A phenylalanine on a helix gives this site its character: a greasy aromatic ring with charged and polar neighbours. It belongs to a putative quinol monooxygenase from Bacillaceae, and the binder is an antibody Fv, made of a VH and a VL domain. Every structure and every effect on binding described here is computed, read from a structure prediction model's own scoring of the interface, and none of it has been measured.

Target: MHMVHVAIHVKEEFITPFKEAIKENASHSIQEEGVIAFDVLQDQEDNKRFTLVEIYKTPQDQKRHRETDHFLRFKSVIPQMLAEPYTIQTFDRIFSGIPRT

Starting design: VH: EVQLQQSGAELVKPGASVKLSCKASGYTSKFDPMHWVKQRPGRGLEWIGRIFPGYSIVKYNLKFKSKATLTVDKPSSTAYMQLSSLTSEDSAVYYCARDAYSAGGSMNYWGQGTTLTVSS VL: QAVVTQESALTTSPGETVTLTCRSSTGVGGFNNTANWVQEKPRHLFTGLIGGTSNRVPGVPARFSGSLIGNKAALTITGAQTEDEAIYFCALQHNDVVVFGGGTKLTVL

Predicted complex (target, then binder):
Amino acid sequence: MHMVHVAIHVKEEFITPFKEAIKENASHSIQEEGVIAFDVLQDQEDNKRFTLVEIYKTPQDQKRHRETDHFLRFKSVIPQMLAEPYTIQTFDRIFSGIPRT
Amino acid sequence: EVQLQQSGAELVKPGASVKLSCKASGYTSKFDPMHWVKQRPGRGLEWIGRIFPGYSIVKYNLKFKSKATLTVDKPSSTAYMQLSSLTSEDSAVYYCARDAYSAGGSMNYWGQGTTLTVSS
Amino acid sequence: QAVVTQESALTTSPGETVTLTCRSSTGVGGFNNTANWVQEKPRHLFTGLIGGTSNRVPGVPARFSGSLIGNKAALTITGAQTEDEAIYFCALQHNDVVVFGGGTKLTVL
């Protein structure tokens, strides 16, 4: 599995438009065969900060995700909304705890 | 595709205000800004500002910040630009231009332009 | 405030490849720093060609391409046609602000 965290910091006036844009991108992203998870988290103490938690089957599936129409739409609009460049970290998962329902 | 229909030519007196319109049709998104651009002969193109439809979030070129006001009427898909305290320097052709992020860029689709003449 | 510079005029012939350039004092590329190319034909006919530095607008002929060459944005017309005679503006977007270049008049003879 290919684990990715994206840290995003938006301008105050763009909080609402960003949430709409990222929800649209995320809702299409979870339909991609190579995407296992695509969570959008908003920081509880700073509502301008978000973390995307993305899980792909392989690094190549992340590459295919970046070629999709929904990603290209998202990428084209968000620069105007950002207070600073986003950052990306990739991880190896050394433990996975999934609670039972 | 996106089509932009602008309002007709205006002839106005100095000191007045005018409100220009730009109606969008075809595929659009609330994330696609509408830009306004000024063209005078020999002066090239000047970016006035842009507005995000549905959110009324506006950015102005500082040169136009006290001259232009951008608004949107969401039900009619119509963007407006009001120009105040008109002088002969405001005589120009004004364009609206729309981003289409699905096309990967800015100012992808343009209106036909509106000629404004400020004359005493 | 950025200054955006384009060639004032270029001449080419049908079938030739021509490259128009666009430079900014603040650079091109990187965070929130993209180039857009727009064509003006007579009677105020404006057509978007390239957005996001390299993305062709749907319906624009494949002979038009956008790129970065060093510290400049470039519009390349591969196999110019007589109908490509027009004025070409670059629009540089830097942190929500758009600045137009002066335009390049392309003559195709």

Residues are numbered sequentially along each chain shown, not by an antibody scheme. The phenylalanine is F14 on the target. In the starting design, VH F52 and I57 lie against it. Nearby, VH K30 forms a salt bridge with target E20, VH R50 hydrogen-bonds to target Q80, and VL D96 forms a salt bridge with target K11. At the far edge, VL F31 covers target L82, E84 and P85.

Each candidate below changes the running best, meaning the best design so far.

## Candidate 1: VH P33→F, VL T34→N

VH P33, in CDR-H1, only grazes target Q80. VL T34, in CDR-L1, has no steady contact with the target. Do P33→F and T34→N together reduce binding to the target?

Prediction: No, they increase it, and both edits are carried forward.

In the model, F33 lies against target F14, V77 and Q80, while N34 hydrogen-bonds to target K75. The whole pose shifts too. The larger aromatic surface at 33 plausibly helps, but the two edits arrive together and can't be separated.

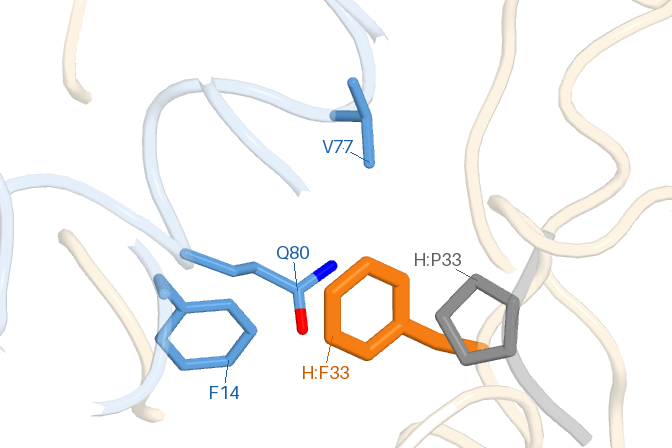
VH P33→F beside target F14, V77 and Q80, with the old side chain in gray, the new one in orange and the target's residues in blue. These views use one predicted model apiece and draw its polar contacts as dashes; a bond that most other predictions lack is treated as absent in the text.

## Candidate 2: VH I57→K, VH G104→A

I57, in CDR-H2, rests on target E13 and F14. G104, in CDR-H3, lightly touches target L72, R73 and S76. Would the I57→K, G104→A variant bind the target less well than the running best?

Prediction: Yes, far less well, so the running best stays as it was.

The model finds no pose it trusts, so there are no new contacts to read. One inference is that a charged lysine suits the greasy face of F14 poorly, though G104→A could share the blame.

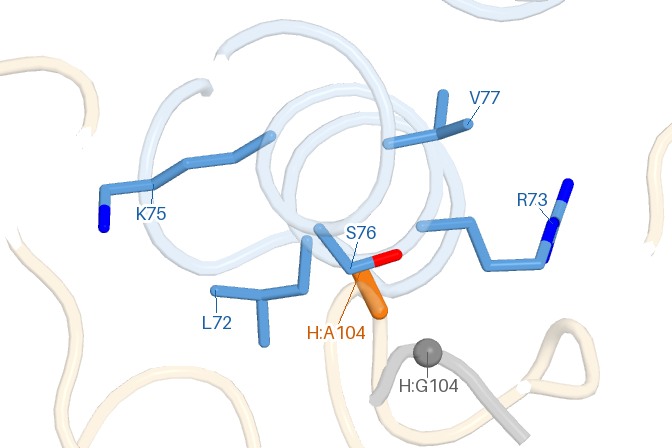
VH G104→A, laid onto the earlier design's pose, near target L72, R73, K75, S76 and V77.

## Candidate 3: VL N32→E, VL Q93→K

N32, in CDR-L1, sits against target P85. Q93, in CDR-L3, sits against target Q80. Would N32→E with Q93→K likely compromise the hold of the binder on the target?

Prediction: Yes, likely compromising it badly. Neither edit is kept.

Again the model offers no dependable pose. Both edits swap a neutral side chain for a charged one, but without contacts to inspect, the cause stays open.

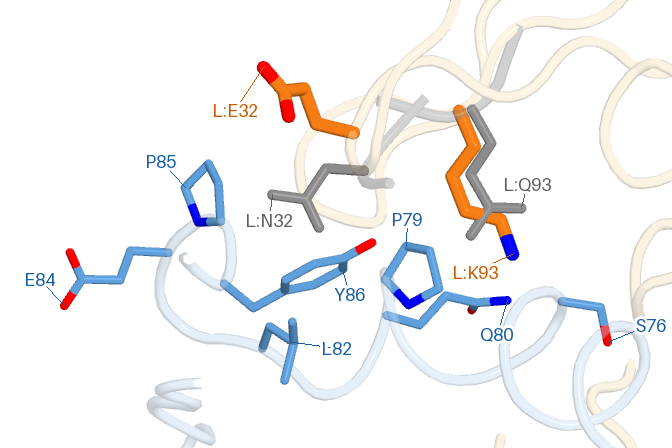
VL N32→E and Q93→K, laid onto the earlier design's pose, near target S76, P79, Q80, L82, E84, P85 and Y86.

## Candidate 4: VH Y101→D, VL N95→Y

Y101, in CDR-H3, hydrogen-bonds to target E24 and lies on R73 and V77. N95, in CDR-L3, skims target P79 and Q80. Predict the direction in which Y101→D plus N95→Y shifts affinity for the target.

Prediction: Downward; affinity likely drops, and the running best is unchanged.

D101 gains a salt bridge with target R73, and Y95 reaches L82, E84 and P85. Yet the contacts with E24 and V77 are gone. Aspartate has no aromatic surface to offer, which may cost more than the new charge pair returns.

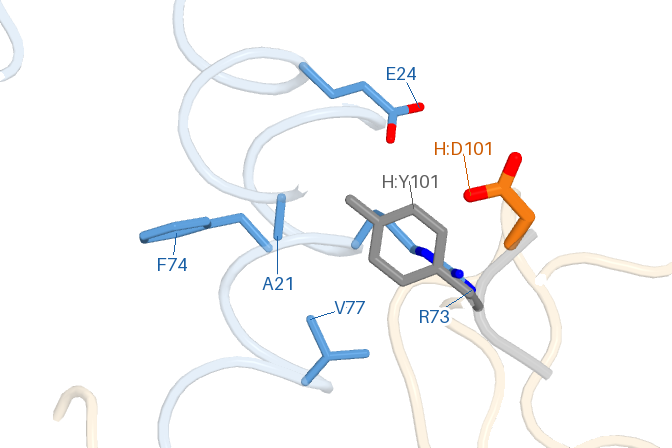
VH Y101→D near target A21, E24, R73, F74 and V77.

## Candidate 5: VL N32→D, VL N34→T

Both positions are in CDR-L1. N32 rests on target P85, and N34 hydrogen-bonds to target K75. Do N32→D and N34→T reduce binding to the target?

Prediction: No, binding holds at about the same level. With no gain, the running best keeps its asparagines.

D32 touches P85 only lightly, and T34 has no steady contact. Losing the K75 hydrogen bond seems to cost little here, so that bond is probably not a mainstay. An acid at 32 is also tolerated in this setting.

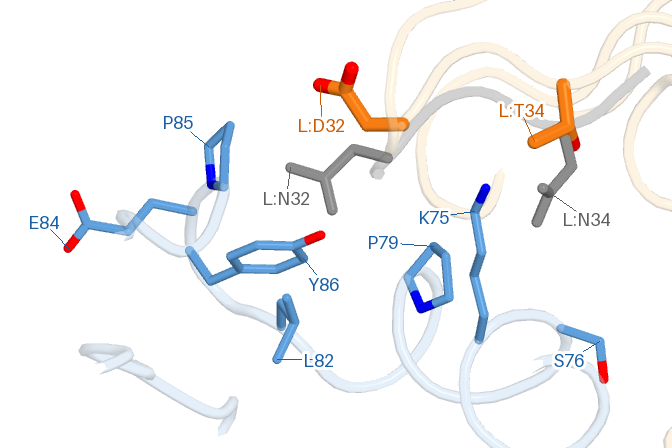
VL N32→D and N34→T near target K75, S76, P79, L82, E84, P85 and Y86.

## Candidate 6: VH R50→Y, VH F52→L

Both positions are in CDR-H2. R50 hydrogen-bonds to target Q80 but also sits close to K11, another positive charge. F52 covers target F14, P17 and M81. Would the R50→Y, F52→L variant bind the target less well than the running best?

Prediction: No, it would bind better, and both edits are carried forward.

Surprisingly, the new side chains touch less: Y50 brushes F14 and Q80, and L52 brushes F14. The gains lie around them, where VH F31 reaches P17, VH Y55 lies on E20, and VH K59 forms a salt bridge with E13. Those neighbours may explain the improvement, but the edits can't be ranked against each other.

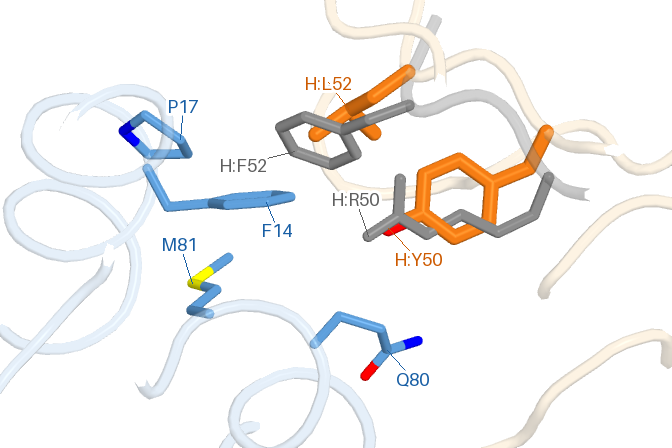
VH R50→Y and F52→L near target F14, P17, Q80 and M81.

## Candidate 7: VH F33→I, VL G30→I

F33, in CDR-H1, lies on target F14, V77 and Q80. G30, in CDR-L1, has no steady contact. Would F33→I with G30→I likely compromise the hold of the binder on the target?

Prediction: Yes, likely compromising it severely. The running best stands.

I33 keeps Q80 but loses F14 and V77, while I30 still meets nothing on the target. Isoleucine is smaller and has no aromatic ring, which may be part of the cost. The contacts alone don't account for so large a drop, and G30→I may contribute.

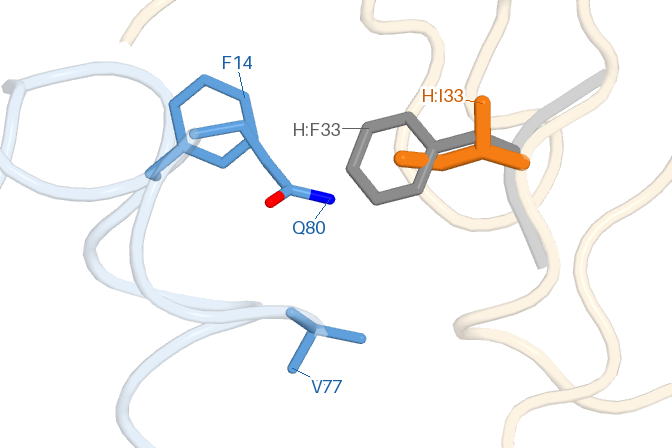
VH F33→I near target F14, V77 and Q80.

## Candidate 8: VH Y55→Q, VH G105→F

Y55, in CDR-H2, lies on target T16, P17 and E20 and hydrogen-bonds to E20. G105, in CDR-H3, just reaches target S76. Predict the direction in which Y55→Q plus G105→F shifts affinity for the target.

Prediction: Downward; affinity likely drops steeply, and neither edit is kept.

No reliable pose emerges. Glutamine is polar but lacks tyrosine's ring, so lost aromatic surface is one possible reason. The bulky phenylalanine replacing a glycine is another.

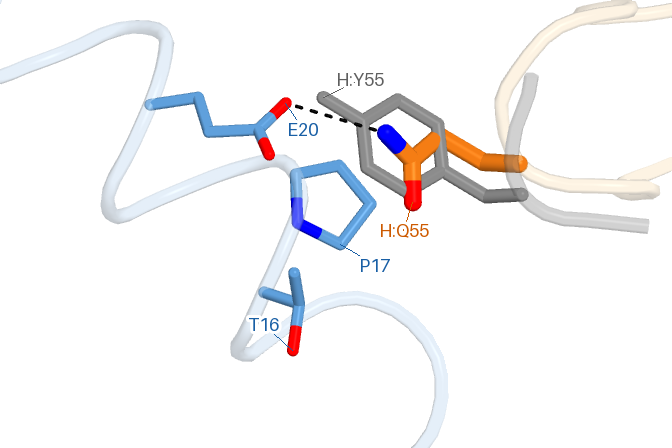
VH Y55→Q near target T16, P17 and E20.

## Candidate 9: VH F31→Y, VH Y55→F

F31, in CDR-H1, rests on target P17, E20 and A21. Y55 has the contacts just described. The edits move a hydroxyl group from one position to the other. Do they reduce binding to the target?

Prediction: Yes, they reduce it by a wide margin, and the running best is unchanged.

F55 still covers T16, P17 and E20 but loses the hydrogen bond to E20. Y31 now lies on A21 and V77, and VH Y101 loses its hydrogen bond to E24. The missing hydroxyl at 55, next to an acidic residue, is a plausible part of the loss.

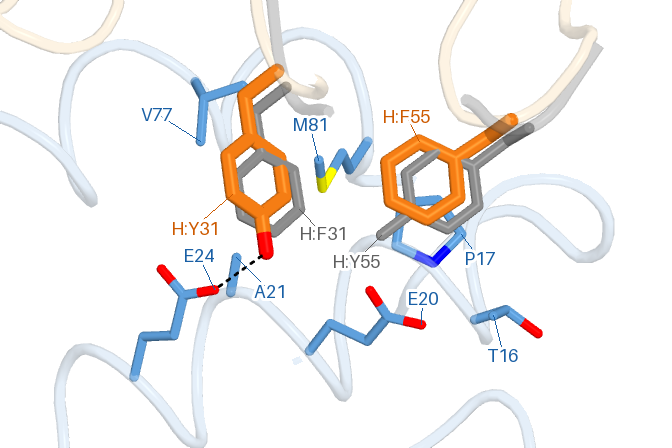
VH F31→Y and Y55→F near target T16, P17, E20, A21, E24, V77 and M81.

## Candidate 10: VH Y55→N, VH G104→W

Y55 again starts on target T16, P17 and E20, with its hydrogen bond to E20. G104 lightly meets target L72, R73 and S76. Would the Y55→N, G104→W variant bind the target less well than the running best?

Prediction: Yes, less well. The running best stays.

The pose shifts. N55 keeps only P17, and W104 lands on Q80. The salt bridge between VH K59 and E13 disappears, as does the hydrogen bond between VH Y101 and E24. Asparagine is probably too small to replace tyrosine's broad contact, and the new tryptophan doesn't make up the difference.

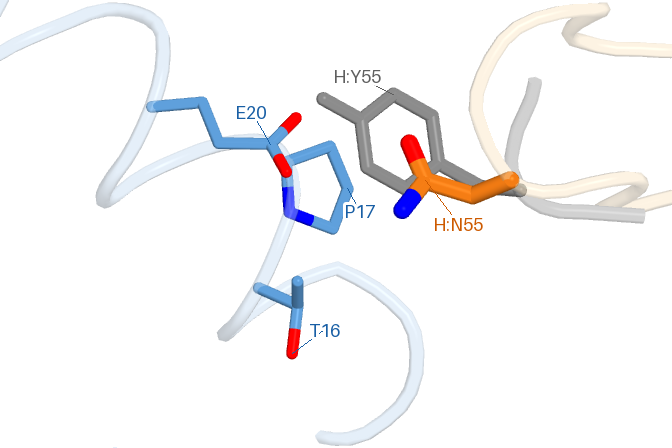
VH Y55→N near target T16, P17 and E20.

## Candidate 11: VH Y50→R, VL N32→G, VL Q93→W

VH Y50 skims target F14 and Q80. VL N32 makes light contact with target P79, L82, E84 and P85, and VL Q93 rests on Q80. Would these three edits likely compromise the hold of the binder on the target?

Prediction: Yes, likely compromising it, so none is carried forward.

R50 touches F14 and Q80 as lightly as before, and W93 stays on Q80. G32 has no steady contact. VH L52 and I57 gain ground on P17, but VH K59 loses its salt bridge with E13. The missing side chain at 32 may matter, though three edits moved at once.

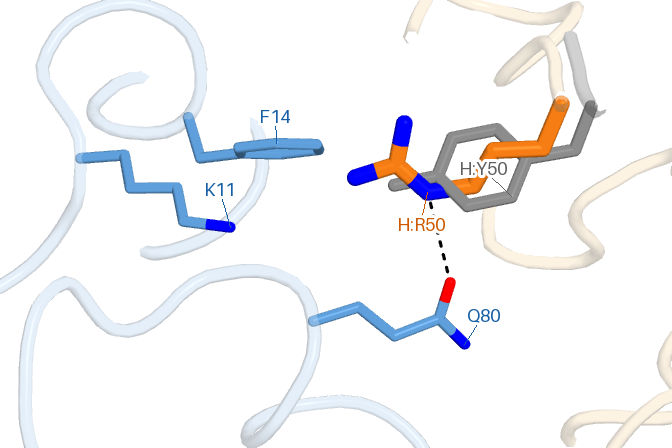
VH Y50→R near target K11, F14 and Q80.

## Candidate 12: VH K30→H, VL N34→F, VL N95→E

VH K30, in CDR-H1, forms a salt bridge with target E20. VL N34 rests on target P79, and VL N95 grazes K11. Predict the direction in which the three edits shift affinity for the target.

Prediction: Downward; affinity likely drops sharply, and the running best remains.

H30 loses the target altogether. F34 still sits on P79, while E95 now skims P79 and Q80. Losing lysine's firm positive charge opposite E20 is a reasonable suspect, but no edit is isolated.

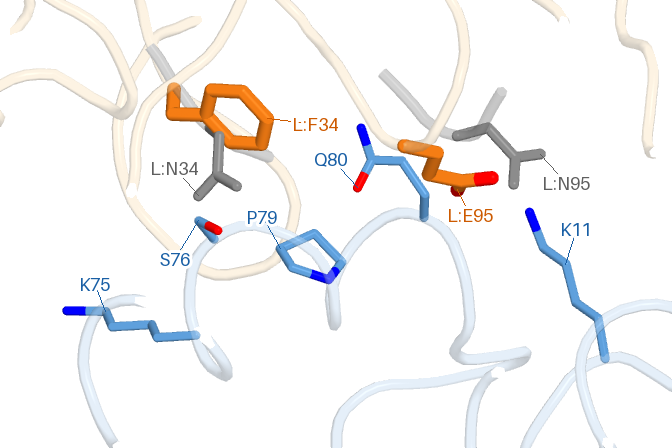
VL N34→F and N95→E near target K11, K75, S76, P79 and Q80.

## Candidate 13: VH F31→I, VH F33→N

F31 rests on target P17, E20 and A21, and F33 on F14, V77 and Q80. Do F31→I and F33→N, which remove both rings from CDR-H1, reduce binding to the target?

Prediction: No, binding holds at about the same level. The running best keeps its phenylalanines.

I31 moves to V77, and N33 hydrogen-bonds to Q80, as does VH Y50. Meanwhile, VH K30 loses its salt bridge with E20. The new polar contacts with Q80 may offset the lost aromatic surface.

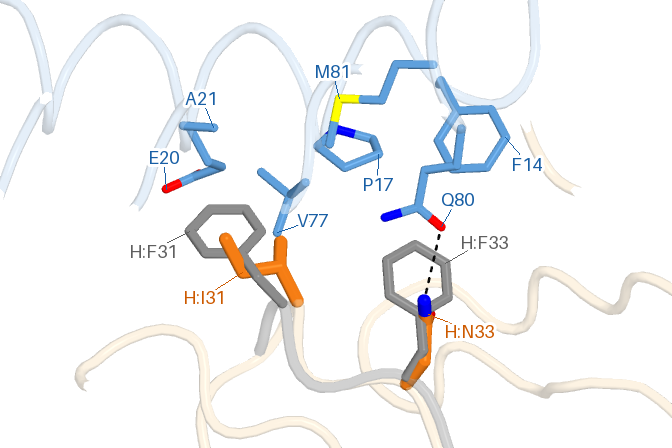
VH F31→I and F33→N near target F14, P17, E20, A21, V77, Q80 and M81.

## Candidate 14: VH Y101→H, VL G52→S

VH Y101 hydrogen-bonds to target E24 and lies on R73 and V77. VL G52, in CDR-L2, barely reaches target K75. Would the Y101→H, G52→S variant bind the target less well than the running best?

Prediction: Yes, less well, and neither edit is kept.

The pose shifts. The H101 side chain hydrogen-bonds to the backbone of S76 and rests on S76 and V77, giving up E24 and R73. S52 has no steady contact. Histidine's smaller ring may cover this patch less fully than tyrosine's.

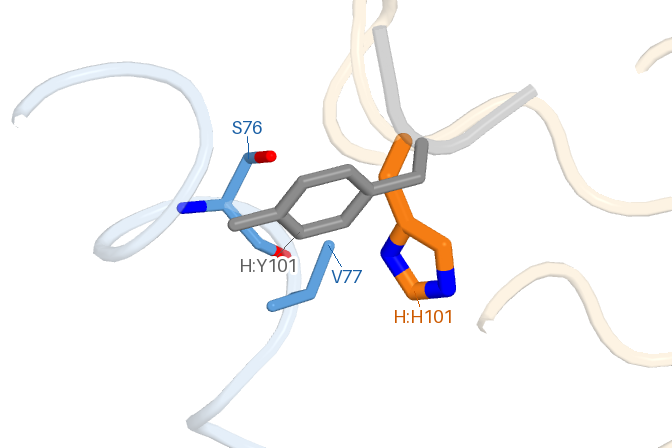
VH Y101→H near target S76 and V77, with the old binder laid onto the new pose.

## Candidate 15: VH Y101→F, VL N32→G

Y101 starts with the same contacts as before, and VL N32 lightly touches target P79, L82, E84 and P85. Would Y101→F with N32→G likely compromise the hold of the binder on the target?

Prediction: Yes, likely compromising it. The running best stays as it was.

F101 still lies on E24, R73 and V77, but the hydrogen bond to E24 is gone. G32 only grazes P79 and Y86. The lost hydroxyl at 101 is a plausible cause, with the lost side chain at 32 as a second candidate.

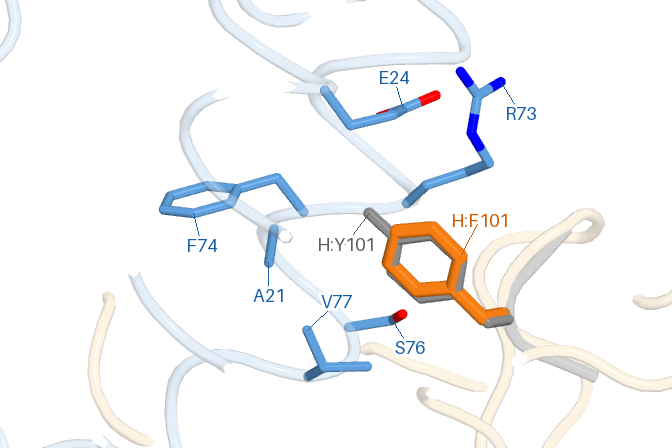
VH Y101→F near target A21, E24, R73, F74, S76 and V77.

## Candidate 16: VH Y50→R, VH P53→V, VL Q93→W

VH Y50 skims target F14 and Q80, VH P53 in CDR-H2 has no steady contact, and VL Q93 rests on Q80. Two of these edits appeared in candidate 11, and P53→V is new. Predict the direction in which the set shifts affinity for the target.

Prediction: Upward; affinity likely rises, and all three edits are carried forward.

R50 now hydrogen-bonds to Q80, W93 stays on Q80, and VH L52 and I57 settle on P17. V53 still touches nothing, so any help from it would be indirect. Compared with candidate 11, this set has P53→V and lacks N32→G; either difference, or both, could explain the opposite result.

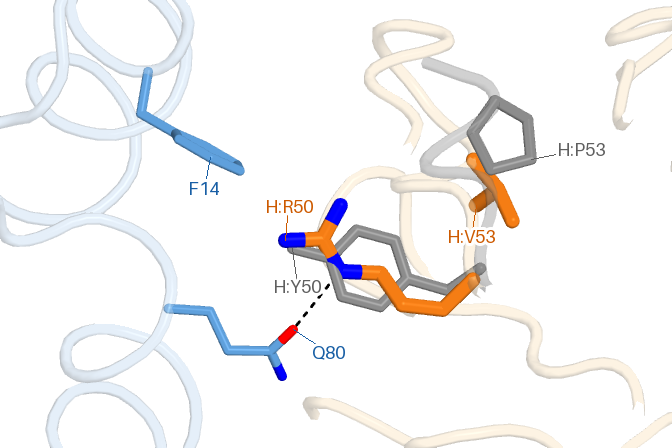
VH Y50→R and P53→V near target F14 and Q80.

## Candidate 17: VH Y55→H, VL D96→Q

VH Y55 lies on target P17 and E20 and hydrogen-bonds to E20. VL D96, in CDR-L3, forms a salt bridge with target K11. Do Y55→H and D96→Q reduce binding to the target?

Prediction: Yes, they reduce it, and the running best is unchanged.

H55 keeps a hydrogen bond to E20 and rests on T16 and P17. Q96 still touches K11, but being neutral, it can't form a salt bridge. That lost charge pair may account for some of the drop, though the share due to histidine is unknown.

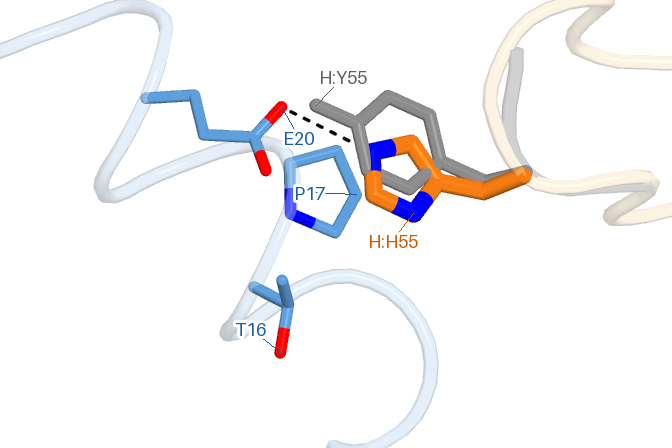
VH Y55→H near target T16, P17 and E20.

## The overall best

Candidate 16 is the overall best, with predicted binding far better than the starting design's. It differs from the start by VH P33→F, F52→L and P53→V, and VL T34→N and Q93→W. VH position 50 is back to its original arginine.

Final design: VH: EVQLQQSGAELVKPGASVKLSCKASGYTSKFDFMHWVKQRPGRGLEWIGRILVGYSIVKYNLKFKSKATLTVDKPSSTAYMQLSSLTSEDSAVYYCARDAYSAGGSMNYWGQGTTLTVSS VL: QAVVTQESALTTSPGETVTLTCRSSTGVGGFNNNANWVQEKPRHLFTGLIGGTSNRVPGVPARFSGSLIGNKAALTITGAQTEDEAIYFCALWHNDVVVFGGGTKLTVL

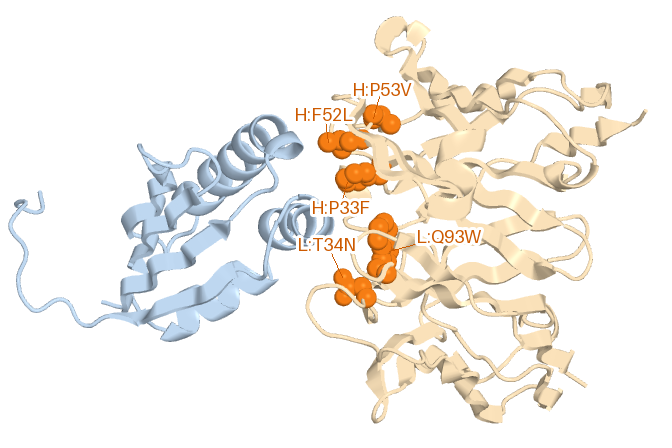
The whole final complex, with the target in pale blue, the binder in pale orange and the side chains that differ from the start as orange spheres.

## What this target wants from a binder

The predictions favor tyrosine at VH 55 and VH 101. Each pairs an aromatic ring with a hydrogen bond to an acid, E20 for Y55 and E24 for Y101. Glutamine, phenylalanine, asparagine and histidine all fare worse at 55, as do aspartate, histidine and phenylalanine at 101. Every one of those edits had a partner, but the pattern is consistent.

Around F14 and P17, the predictions favor greasy side chains: L52 and I57 in VH, with F31 and F33 beside them. Lysine at 57 is best avoided. The CDR-H1 rings are useful rather than essential, since isoleucine at 31 with asparagine at 33 holds binding.

Charge should complement the target. VL D96 suits K11, and VH K30 suits E20, although one design holds without the K30 salt bridge. Near Q80, VH 50 works as arginine or tyrosine depending on its surroundings. VL 93 accepts tryptophan in the best design, while lysine there belonged to a failed pair.

At the light-chain edge, VL F31 covers L82, E84 and P85 and was never varied. At VL 32, asparagine looks safe and aspartate tolerable, while glycine appears in two weaker candidates. Above all, avoid trading a broad contact for a single new polar one: D101 gained a salt bridge, and its design was still predicted to bind less well.